Designing a minibinder against a Ruminococcus DUF7674 protein

The target was a DUF7674 domain-containing protein from Ruminococcus.

Target sequence: MIAYAELGAETITDRFPELREQTEAETVDGEFLPHVVFGNVFNRLTAELLMRDGYLSDETLHRIFDMYEEFAAEGDEEVQNLVQVTLLEPLWDDKTIYDRAEKLLGEHTRELWNCIGSYLREPS

Starting binder sequence: MSEEEKEEVEFLEREKAAFEKLIERAEEELASLEEEGPDPEDIRAAEEEIRHLERVYYYLEWRIKGLRNQ

Backbone model:
Amino acid sequence: MIAYAELGAETITDRFPELREQTEAETVDGEFLPHVVFGNVFNRLTAELLMRDGYLSDETLHRIFDMYEEFAAEGDEEVQNLVQVTLLEPLWDDKTIYDRAEKLLGEHTRELWNCIGSYLREPS
Amino acid sequence: MSEEEKEEVEFLEREKAAFEKLIERAEEELASLEEEGPDPEDIRAAEEEIRHLERVYYYLEWRIKGLRNQ
Repeated sequence: MIAYAELGAETITDRFPELREQTEAETVDGEFLPHVVFGNVFNRLTAELLMRDGYLSDETLHRIFDMYEEFAAEGDEEVQNLVQVTLLEPLWDDKTIYDRAEKLLGEHTRELWNCIGSYLREPS
Repeated sequence: MSEEEKEEVEFLEREKAAFEKLIERAEEELASLEEEGPDPEDIRAAEEEIRHLERVYYYLEWRIKGLRNQ
């Protein structure tokens, strides 16, 4: 099980060494605030990768969605809420991003994605 | 509350405060865009960002209230 209280910069940098500099820059006064750091590190990057032609073969994008699926499958309730609220909800802002992101979901991220539909409208 | 719950609430309060600053900055960026006569799509994207940040803020607020009311 992945506990929310155990999330830290190494959670990102072990999986994405190339994001170390950005991860450290997003840490507030030496404190790792997961909704802040994960949101600021991944949300723009994910949207940018999803907008590229050939997004389905992008290795970084697949690693990002694999991490989201691992968190959704193995995380405690607060880690699952981090995925749902901070990492998946922004993908509902744009139709192209929404349609493309939906193709990359695994079983557990799809469950969280479906929950979002109870309170957010699909983009048009 | 237990000491663990107090520490969790204090952590979430700091996270909520960080989002207050993020929202303020995003609102300033939207105001700046509106003054420049920008592409309507840029305005829509900025508004969606503010709405997203507000949803995280209200989620954190809800979580804090839940812990305090246990």

All structures and binding outcomes described here were computed from models of the binder and target together, and none was measured.

The first candidate, V56I, was predicted to impair binding severely. Val56, in the binder's second helix, rested against the target's His35 and Val85, but with isoleucine no reliable placement of the binder emerged. Isoleucine is only one carbon larger, which suggests that the site had very little spare room. The starting design remained the current lead.

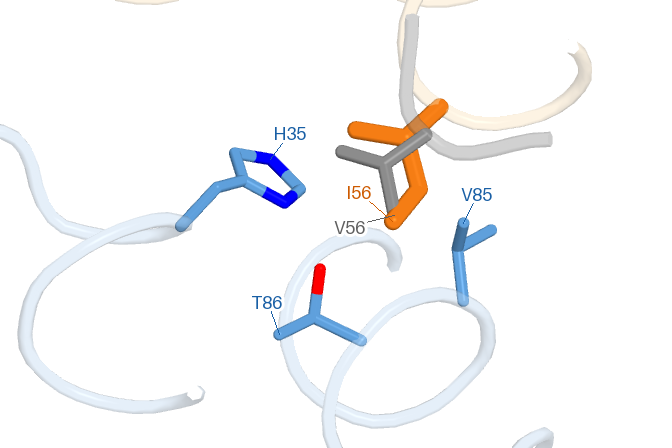
V56I beside target His35, Val85 and Thr86, with the old side chain in gray, the new one in orange and target residues in blue. Each close-up shows one of several predicted models, with close polar atoms joined by dashes; the text follows the consensus of the predictions, so the two can differ.

L22F, in the binder's first helix, was predicted to impair binding. Leu22 only grazed the target's Asn40, whereas phenylalanine lay against the target's Val36. A new hydrophobic contact would ordinarily look useful, so the contacts alone did not explain the result, although the rigid ring may have been awkward to accommodate. Leucine was kept.

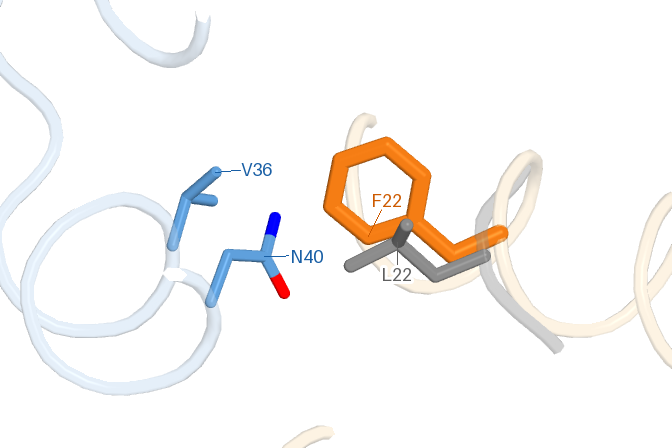
L22F with target Val36 and Asn40.

The prediction for F11Y was weaker binding. Phe11, in the binder's first helix, nestled among the target's Tyr4, Glu31, Leu33 and Pro34. Tyrosine gave up the Glu31 contact and formed a hydrogen bond to the backbone of target Phe32, while binder Arg63 gained a salt bridge to target Glu77. The added hydroxyl may have displaced the ring, or cost more to strip of water than its hydrogen bond repaid. Phenylalanine stayed.

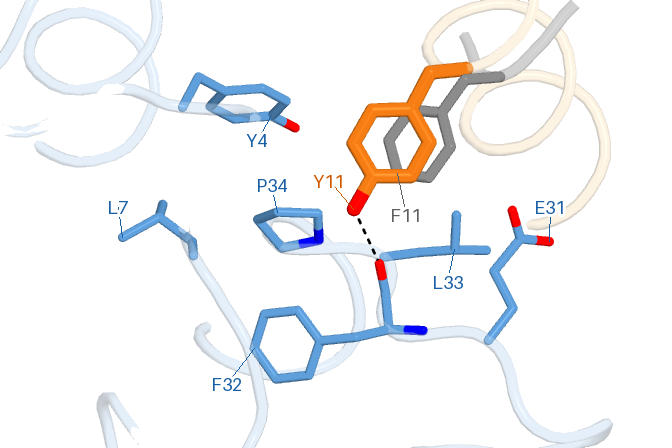
F11Y among target Tyr4, Leu7, Glu31, Phe32, Leu33 and Pro34.

L53M was predicted to improve binding. Neither leucine nor methionine at this position in the second helix made a lasting contact with the target, but the neighbors changed. Binder His52 left the target's Thr86 and settled against its Asp93, forming a hydrogen bond, and binder Val56 came into contact with Thr86. The flexible methionine probably acted indirectly, by adjusting how the helix sat. This candidate became the current lead.

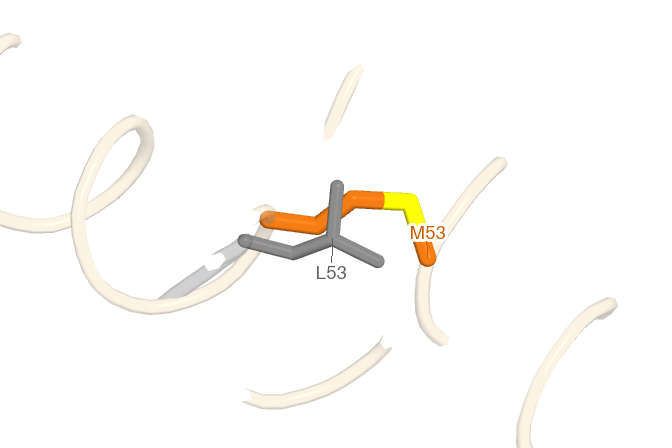
L53M, with no target residue near enough to be drawn.

A large loss of predicted binding followed from H52I. In the current lead, binder His52 lay against the target's Pro90 and Asp93 and hydrogen-bonded to the aspartate. Isoleucine cannot form that bond, and it met the target's His35, Gly39 and Asn40 instead as the binder shifted. Binder Arg55 reached target Pro90, but Phe11 lost its hold on target Tyr4 and Glu31. The polar ring appeared to help position the whole binder, and it was retained.

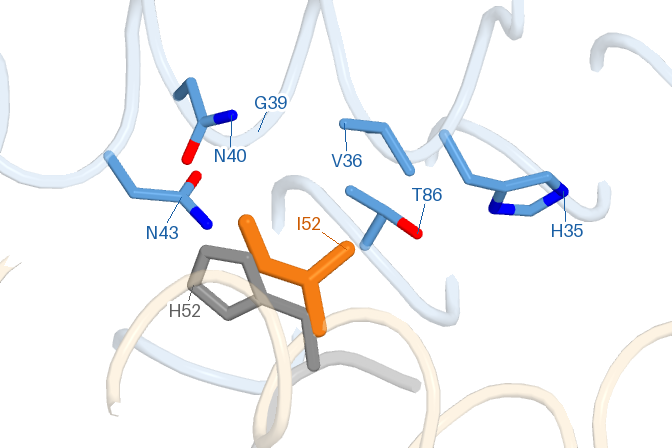
H52I near target His35, Val36, Gly39, Asn40, Asn43 and Thr86, with the old binder superimposed on the new pose.

Y59F left predicted binding about the same. Tyr59, in the binder's second helix, contacted the target's His35, Asn81 and Val85 and hydrogen-bonded to its Glu78 and Asn81. Phenylalanine kept the ring contacts without the hydrogen bonds. Elsewhere, binder Arg63 gained a salt bridge to target Glu77, while binder Glu48 and Val56 drew away from target Asp93 and Thr86, respectively. The ring seemed to matter more than its hydroxyl, and the current lead was unchanged.

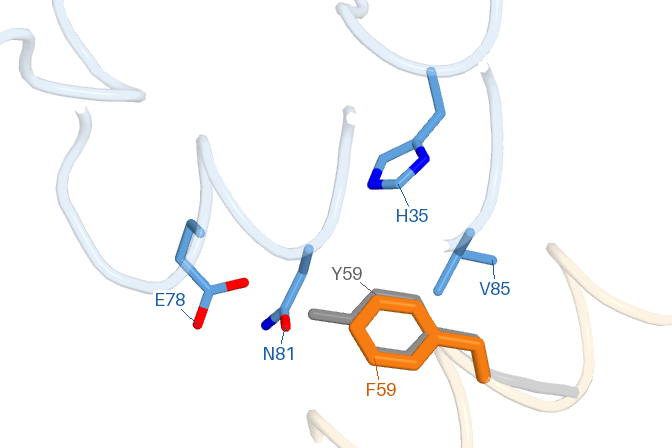
Y59F with target His35, Glu78, Asn81 and Val85.

For E8L, the models predicted improved binding. Glu8, in the binder's first helix, had held a negative charge close to the target's Glu78. Leucine made a close contact with that residue instead, and relief of the repulsion was a likely source of the gain. Binder Arg63 also added a salt bridge to target Glu77, though Glu78 lost its hydrogen bond with binder Tyr59 and its snug fit against Arg63. The current lead now carried E8L+L53M.

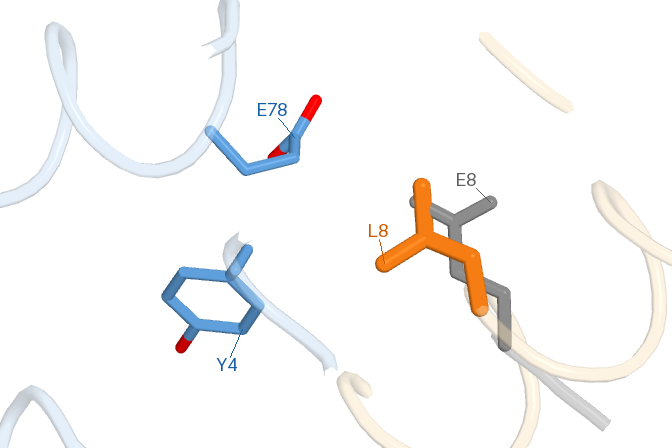
E8L with target Tyr4 and Glu78.

L22N had no appreciable effect on predicted binding. Binder Leu22 by now lay against the target's Val36, which the smaller, polar asparagine only brushed. Together with the phenylalanine result, this suggested that position 22 contributed little and tolerated a smaller side chain more readily than a larger one. The mutation was not adopted.

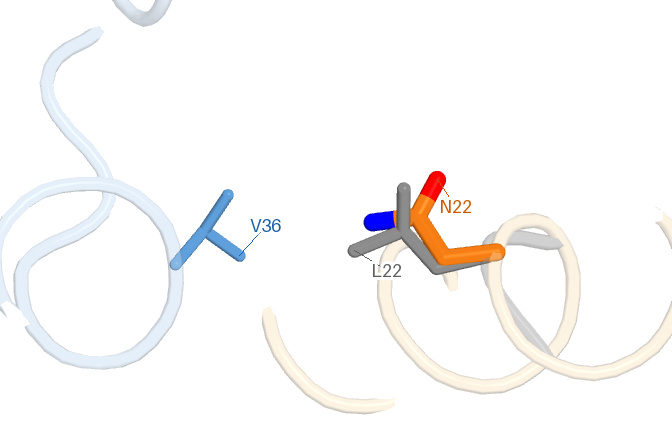
L22N beside target Val36.

F19A was predicted to impair binding. Phe19, in the binder's first helix, covered the target's His35 and Val36, and alanine was too short to keep either contact. Binder Arg14 also loosened against target Glu31, while binder Arg55 gained contact with target Pro90 and Glu48 moved away from target Asp93. Uncovering the His35 and Val36 surface was the most plausible cost, and Phe19 was kept.

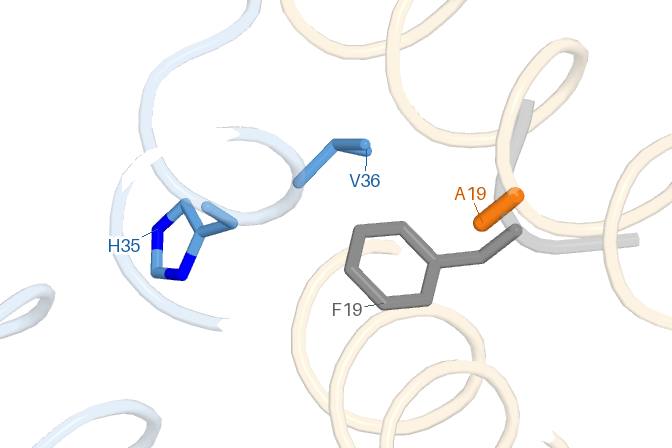
F19A with target His35 and Val36.

Y59F, now made in the E8L+L53M background, again produced no clear change in predicted binding. The binder lost its hydrogen bond to the target's Asn81, but the ring stayed against His35, Asn81 and Val85. This supported the inference that the hydroxyl was dispensable. The current lead kept its tyrosine.

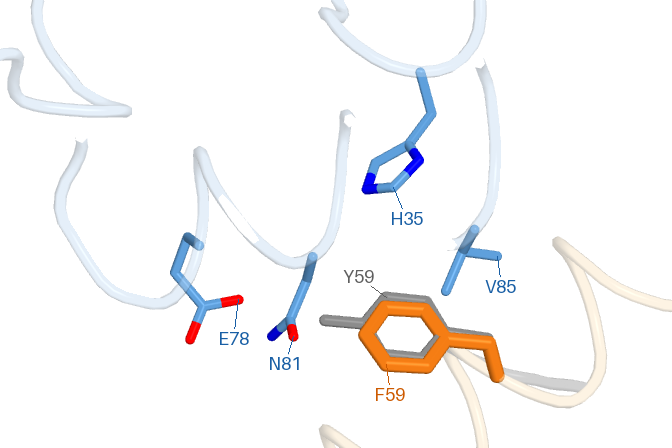
Y59F in the E8L+L53M background, with target His35, Glu78, Asn81 and Val85.

Predicted binding was essentially unaffected by A46T. Neither alanine nor threonine at this position in the binder's second helix made steady contact with the target, so the added hydroxyl and methyl groups apparently had nothing to engage. Alanine remained.

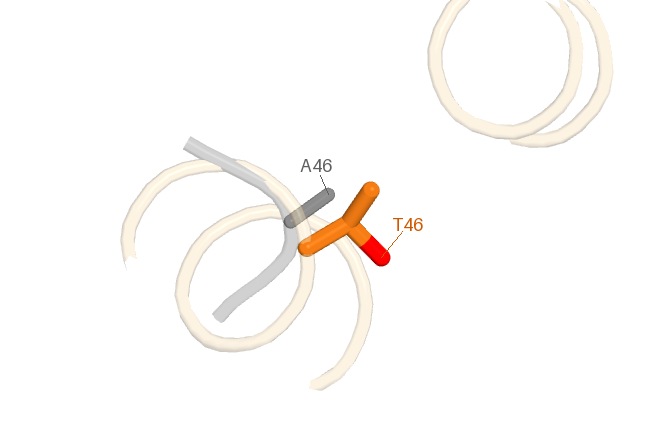
A46T, with no target residue within drawing range.

V56F was predicted to impair binding greatly. In the current lead, binder Val56 sat against the target's His35 and Thr86. Phenylalanine left His35 and reached Thr86 and Pro90, while binder Leu60 moved against His35. The binder also lost the salt bridge from Arg55 to target Glu89, the contact of Leu22 with target Val36 and that of Tyr59 with target Asn81. As with isoleucine, extra bulk seemed to prevent the helix from seating properly, and valine was retained.

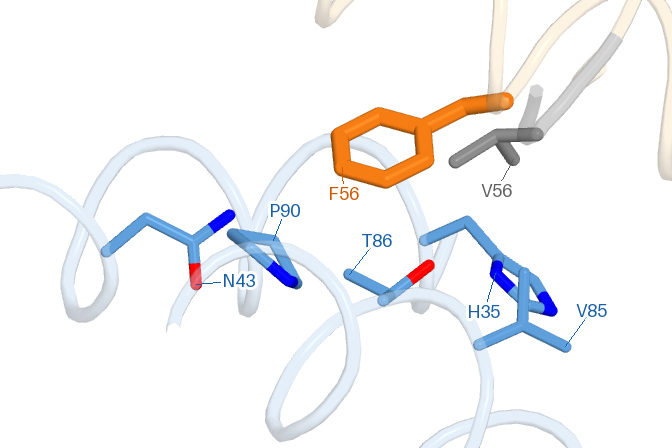
V56F among target His35, Asn43, Val85, Thr86 and Pro90.

With E49D, predicted binding held roughly steady. Glu49, in the binder's second helix, had no persistent partner on the target, and aspartate only skimmed the target's Arg44. The charges were complementary, but so marginal an encounter probably added little. The mutation was set aside.

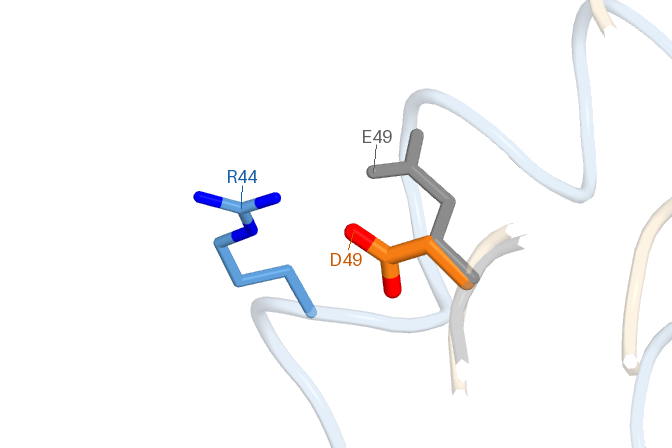
E49D near target Arg44.

L12Y was neutral for predicted binding. Leu12, in the binder's first helix, lightly touched the target's Tyr4 and Glu78. Tyrosine made fuller contact with both and hydrogen-bonded to Glu78. These additions brought no evident benefit, perhaps because Glu78 was already well served by water and other binder residues. Leucine stayed in the current lead.

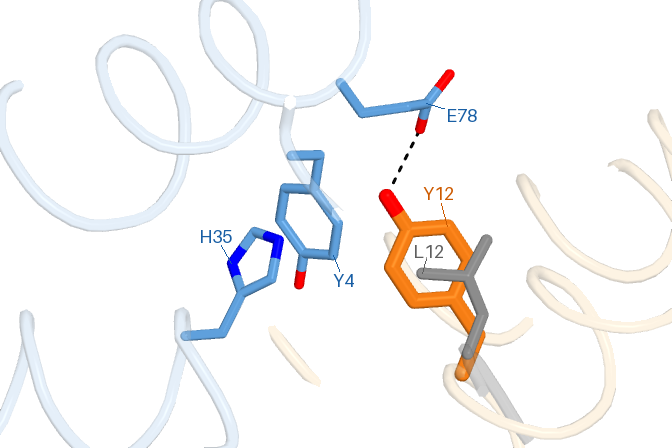
L12Y with target Tyr4, His35 and Glu78.

A18R was predicted to impair binding sharply. Ala18, in the binder's first helix, lay just within reach of the target's Leu33 and Val36, and with arginine the modeling found no dependable complex. A long, charged side chain probably could not fit beside these hydrophobic residues. A position with little contact could thus still be tightly constrained, and alanine was kept.

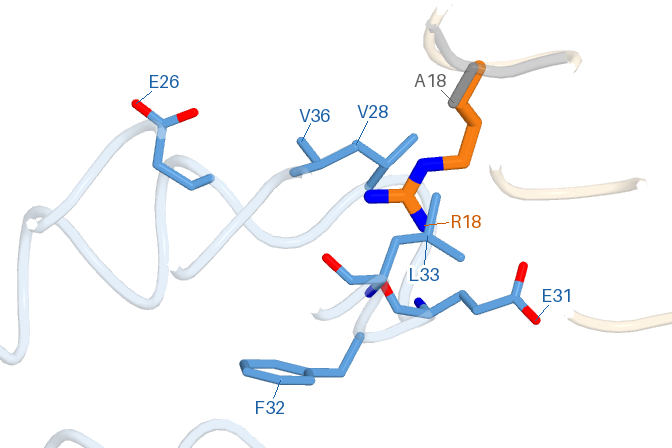
A18R superimposed on the earlier design's pose, with target Glu26, Val28, Glu31, Phe32, Leu33 and Val36.

E48H made little difference to predicted binding. Glu48, in the binder's second helix, was close to the like-charged Asp93 of the target. Histidine removed that pairing but made only faint contact with the aspartate. The repulsion may have been weak here, unlike the one inferred at position 8. The current lead stood.

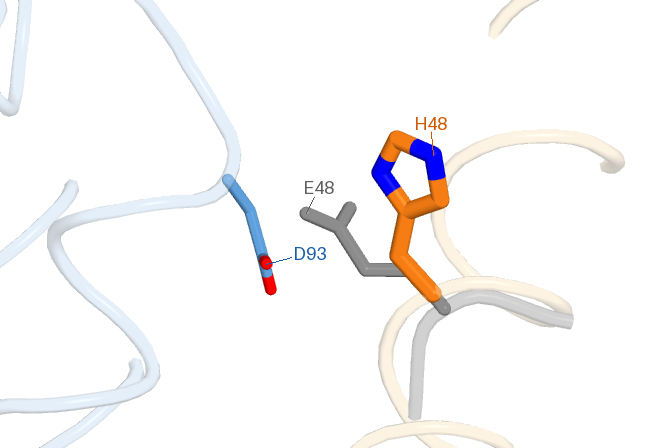
E48H beside target Asp93.

The models predicted that E15K would impair binding drastically. Glu15, in the binder's first helix, lay against the target's Leu33 and His35 and hydrogen-bonded to Tyr4 and the His35 backbone. Lysine instead formed a salt bridge with target Glu31 and a hydrogen bond to the Phe32 backbone, and the binder shifted. Binder Ala18 and Phe19 moved onto target Leu33, Phe11 exchanged target Glu31 and Leu33 for Ala5, and Leu8 left target Glu78. Glutamate accepts hydrogen bonds whereas lysine donates them, so the mutation probably removed an anchor that the new salt bridge could not replace. Glu15 was retained.

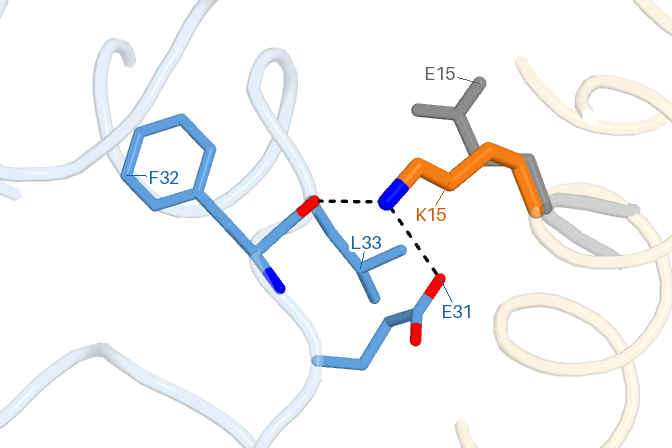
E15K with target Glu31, Phe32 and Leu33, and the old binder overlaid on the new pose.

E48F neither improved nor impaired predicted binding to any clear degree. Phenylalanine replaced the like-charge pairing with contacts to the target's Pro90 and Asp93. Binder His52 gained a hydrogen bond to target Asn43, but binder Arg55 lost its salt bridge to target Glu89. These changes may have canceled, although the similar result with histidine suggested that position 48 simply mattered little. The mutation was not carried forward.

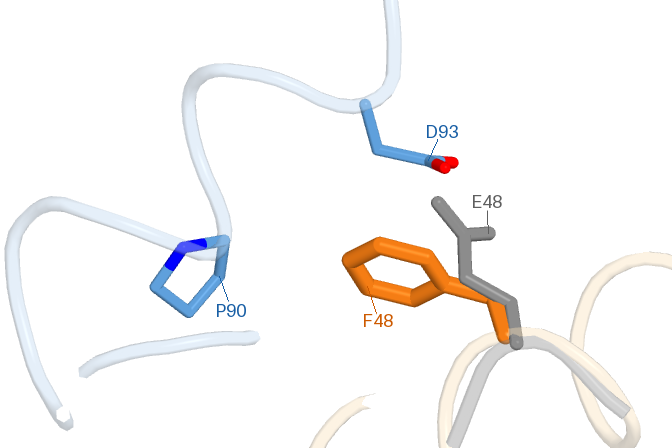
E48F with target Pro90 and Asp93.

R14K left the binding prediction much as it was. Arg14, in the binder's first helix, leaned against the target's Glu31 and formed a salt bridge with it, and lysine did both as well. Either long, positive side chain appeared adequate, and arginine stayed.

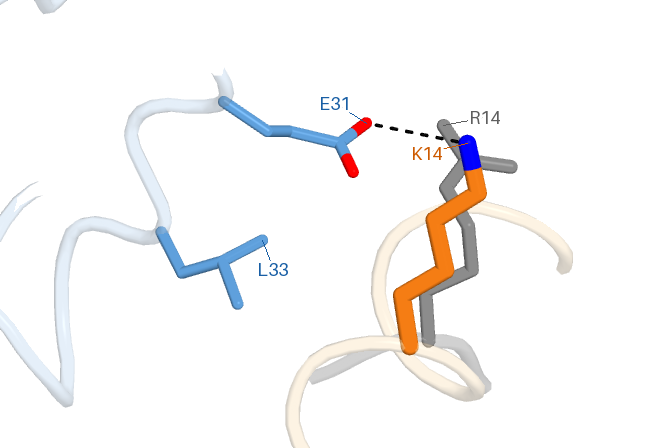
R14K with target Glu31 and Leu33.

The best design overall was E8L+L53M. It was predicted to bind far better than the starting design, and its interface was modeled with confidence.

Final binder sequence: MSEEEKELVEFLEREKAAFEKLIERAEEELASLEEEGPDPEDIRAAEEEIRHMERVYYYLEWRIKGLRNQ

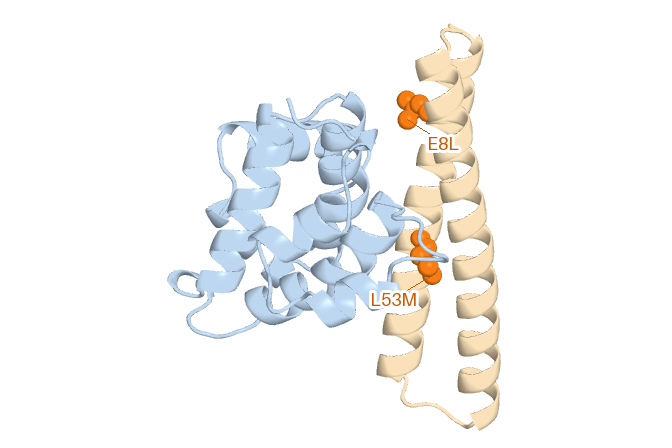
The final complex, with the target in pale blue, the binder in pale orange and the side chains that differ from the start as orange spheres.

For this target, the predictions favor two helices fitted closely around its His35. On the binder's first helix, they favor glutamate at 15 to hydrogen-bond with target Tyr4 and the His35 backbone, phenylalanine at 11 against target Tyr4 and the Glu31 to Pro34 stretch, and a large hydrophobic side chain at 19 over target His35 and Val36. Position 8 does better with leucine than with an acid beside target Glu78, and either arginine or lysine at 14 can pair with target Glu31.

On the second helix, the predictions favor histidine at 52 beside target Pro90 and Asp93, methionine at 53, a side chain no larger than valine at 56, and an aromatic ring at 59, with or without a hydroxyl. Binder Arg55 pairs with target Glu89 and Asp93, and Arg63 with target Glu77 and Glu78, although neither arginine was tested by mutation. Positions 12, 46, 48 and 49 tolerated the substitutions tried. The changes to avoid, according to the models, are added bulk at 18, 22 or 56, a hydroxyl on the ring at 11, charge reversal at 15, truncation at 19 and a branched, nonpolar replacement for His52.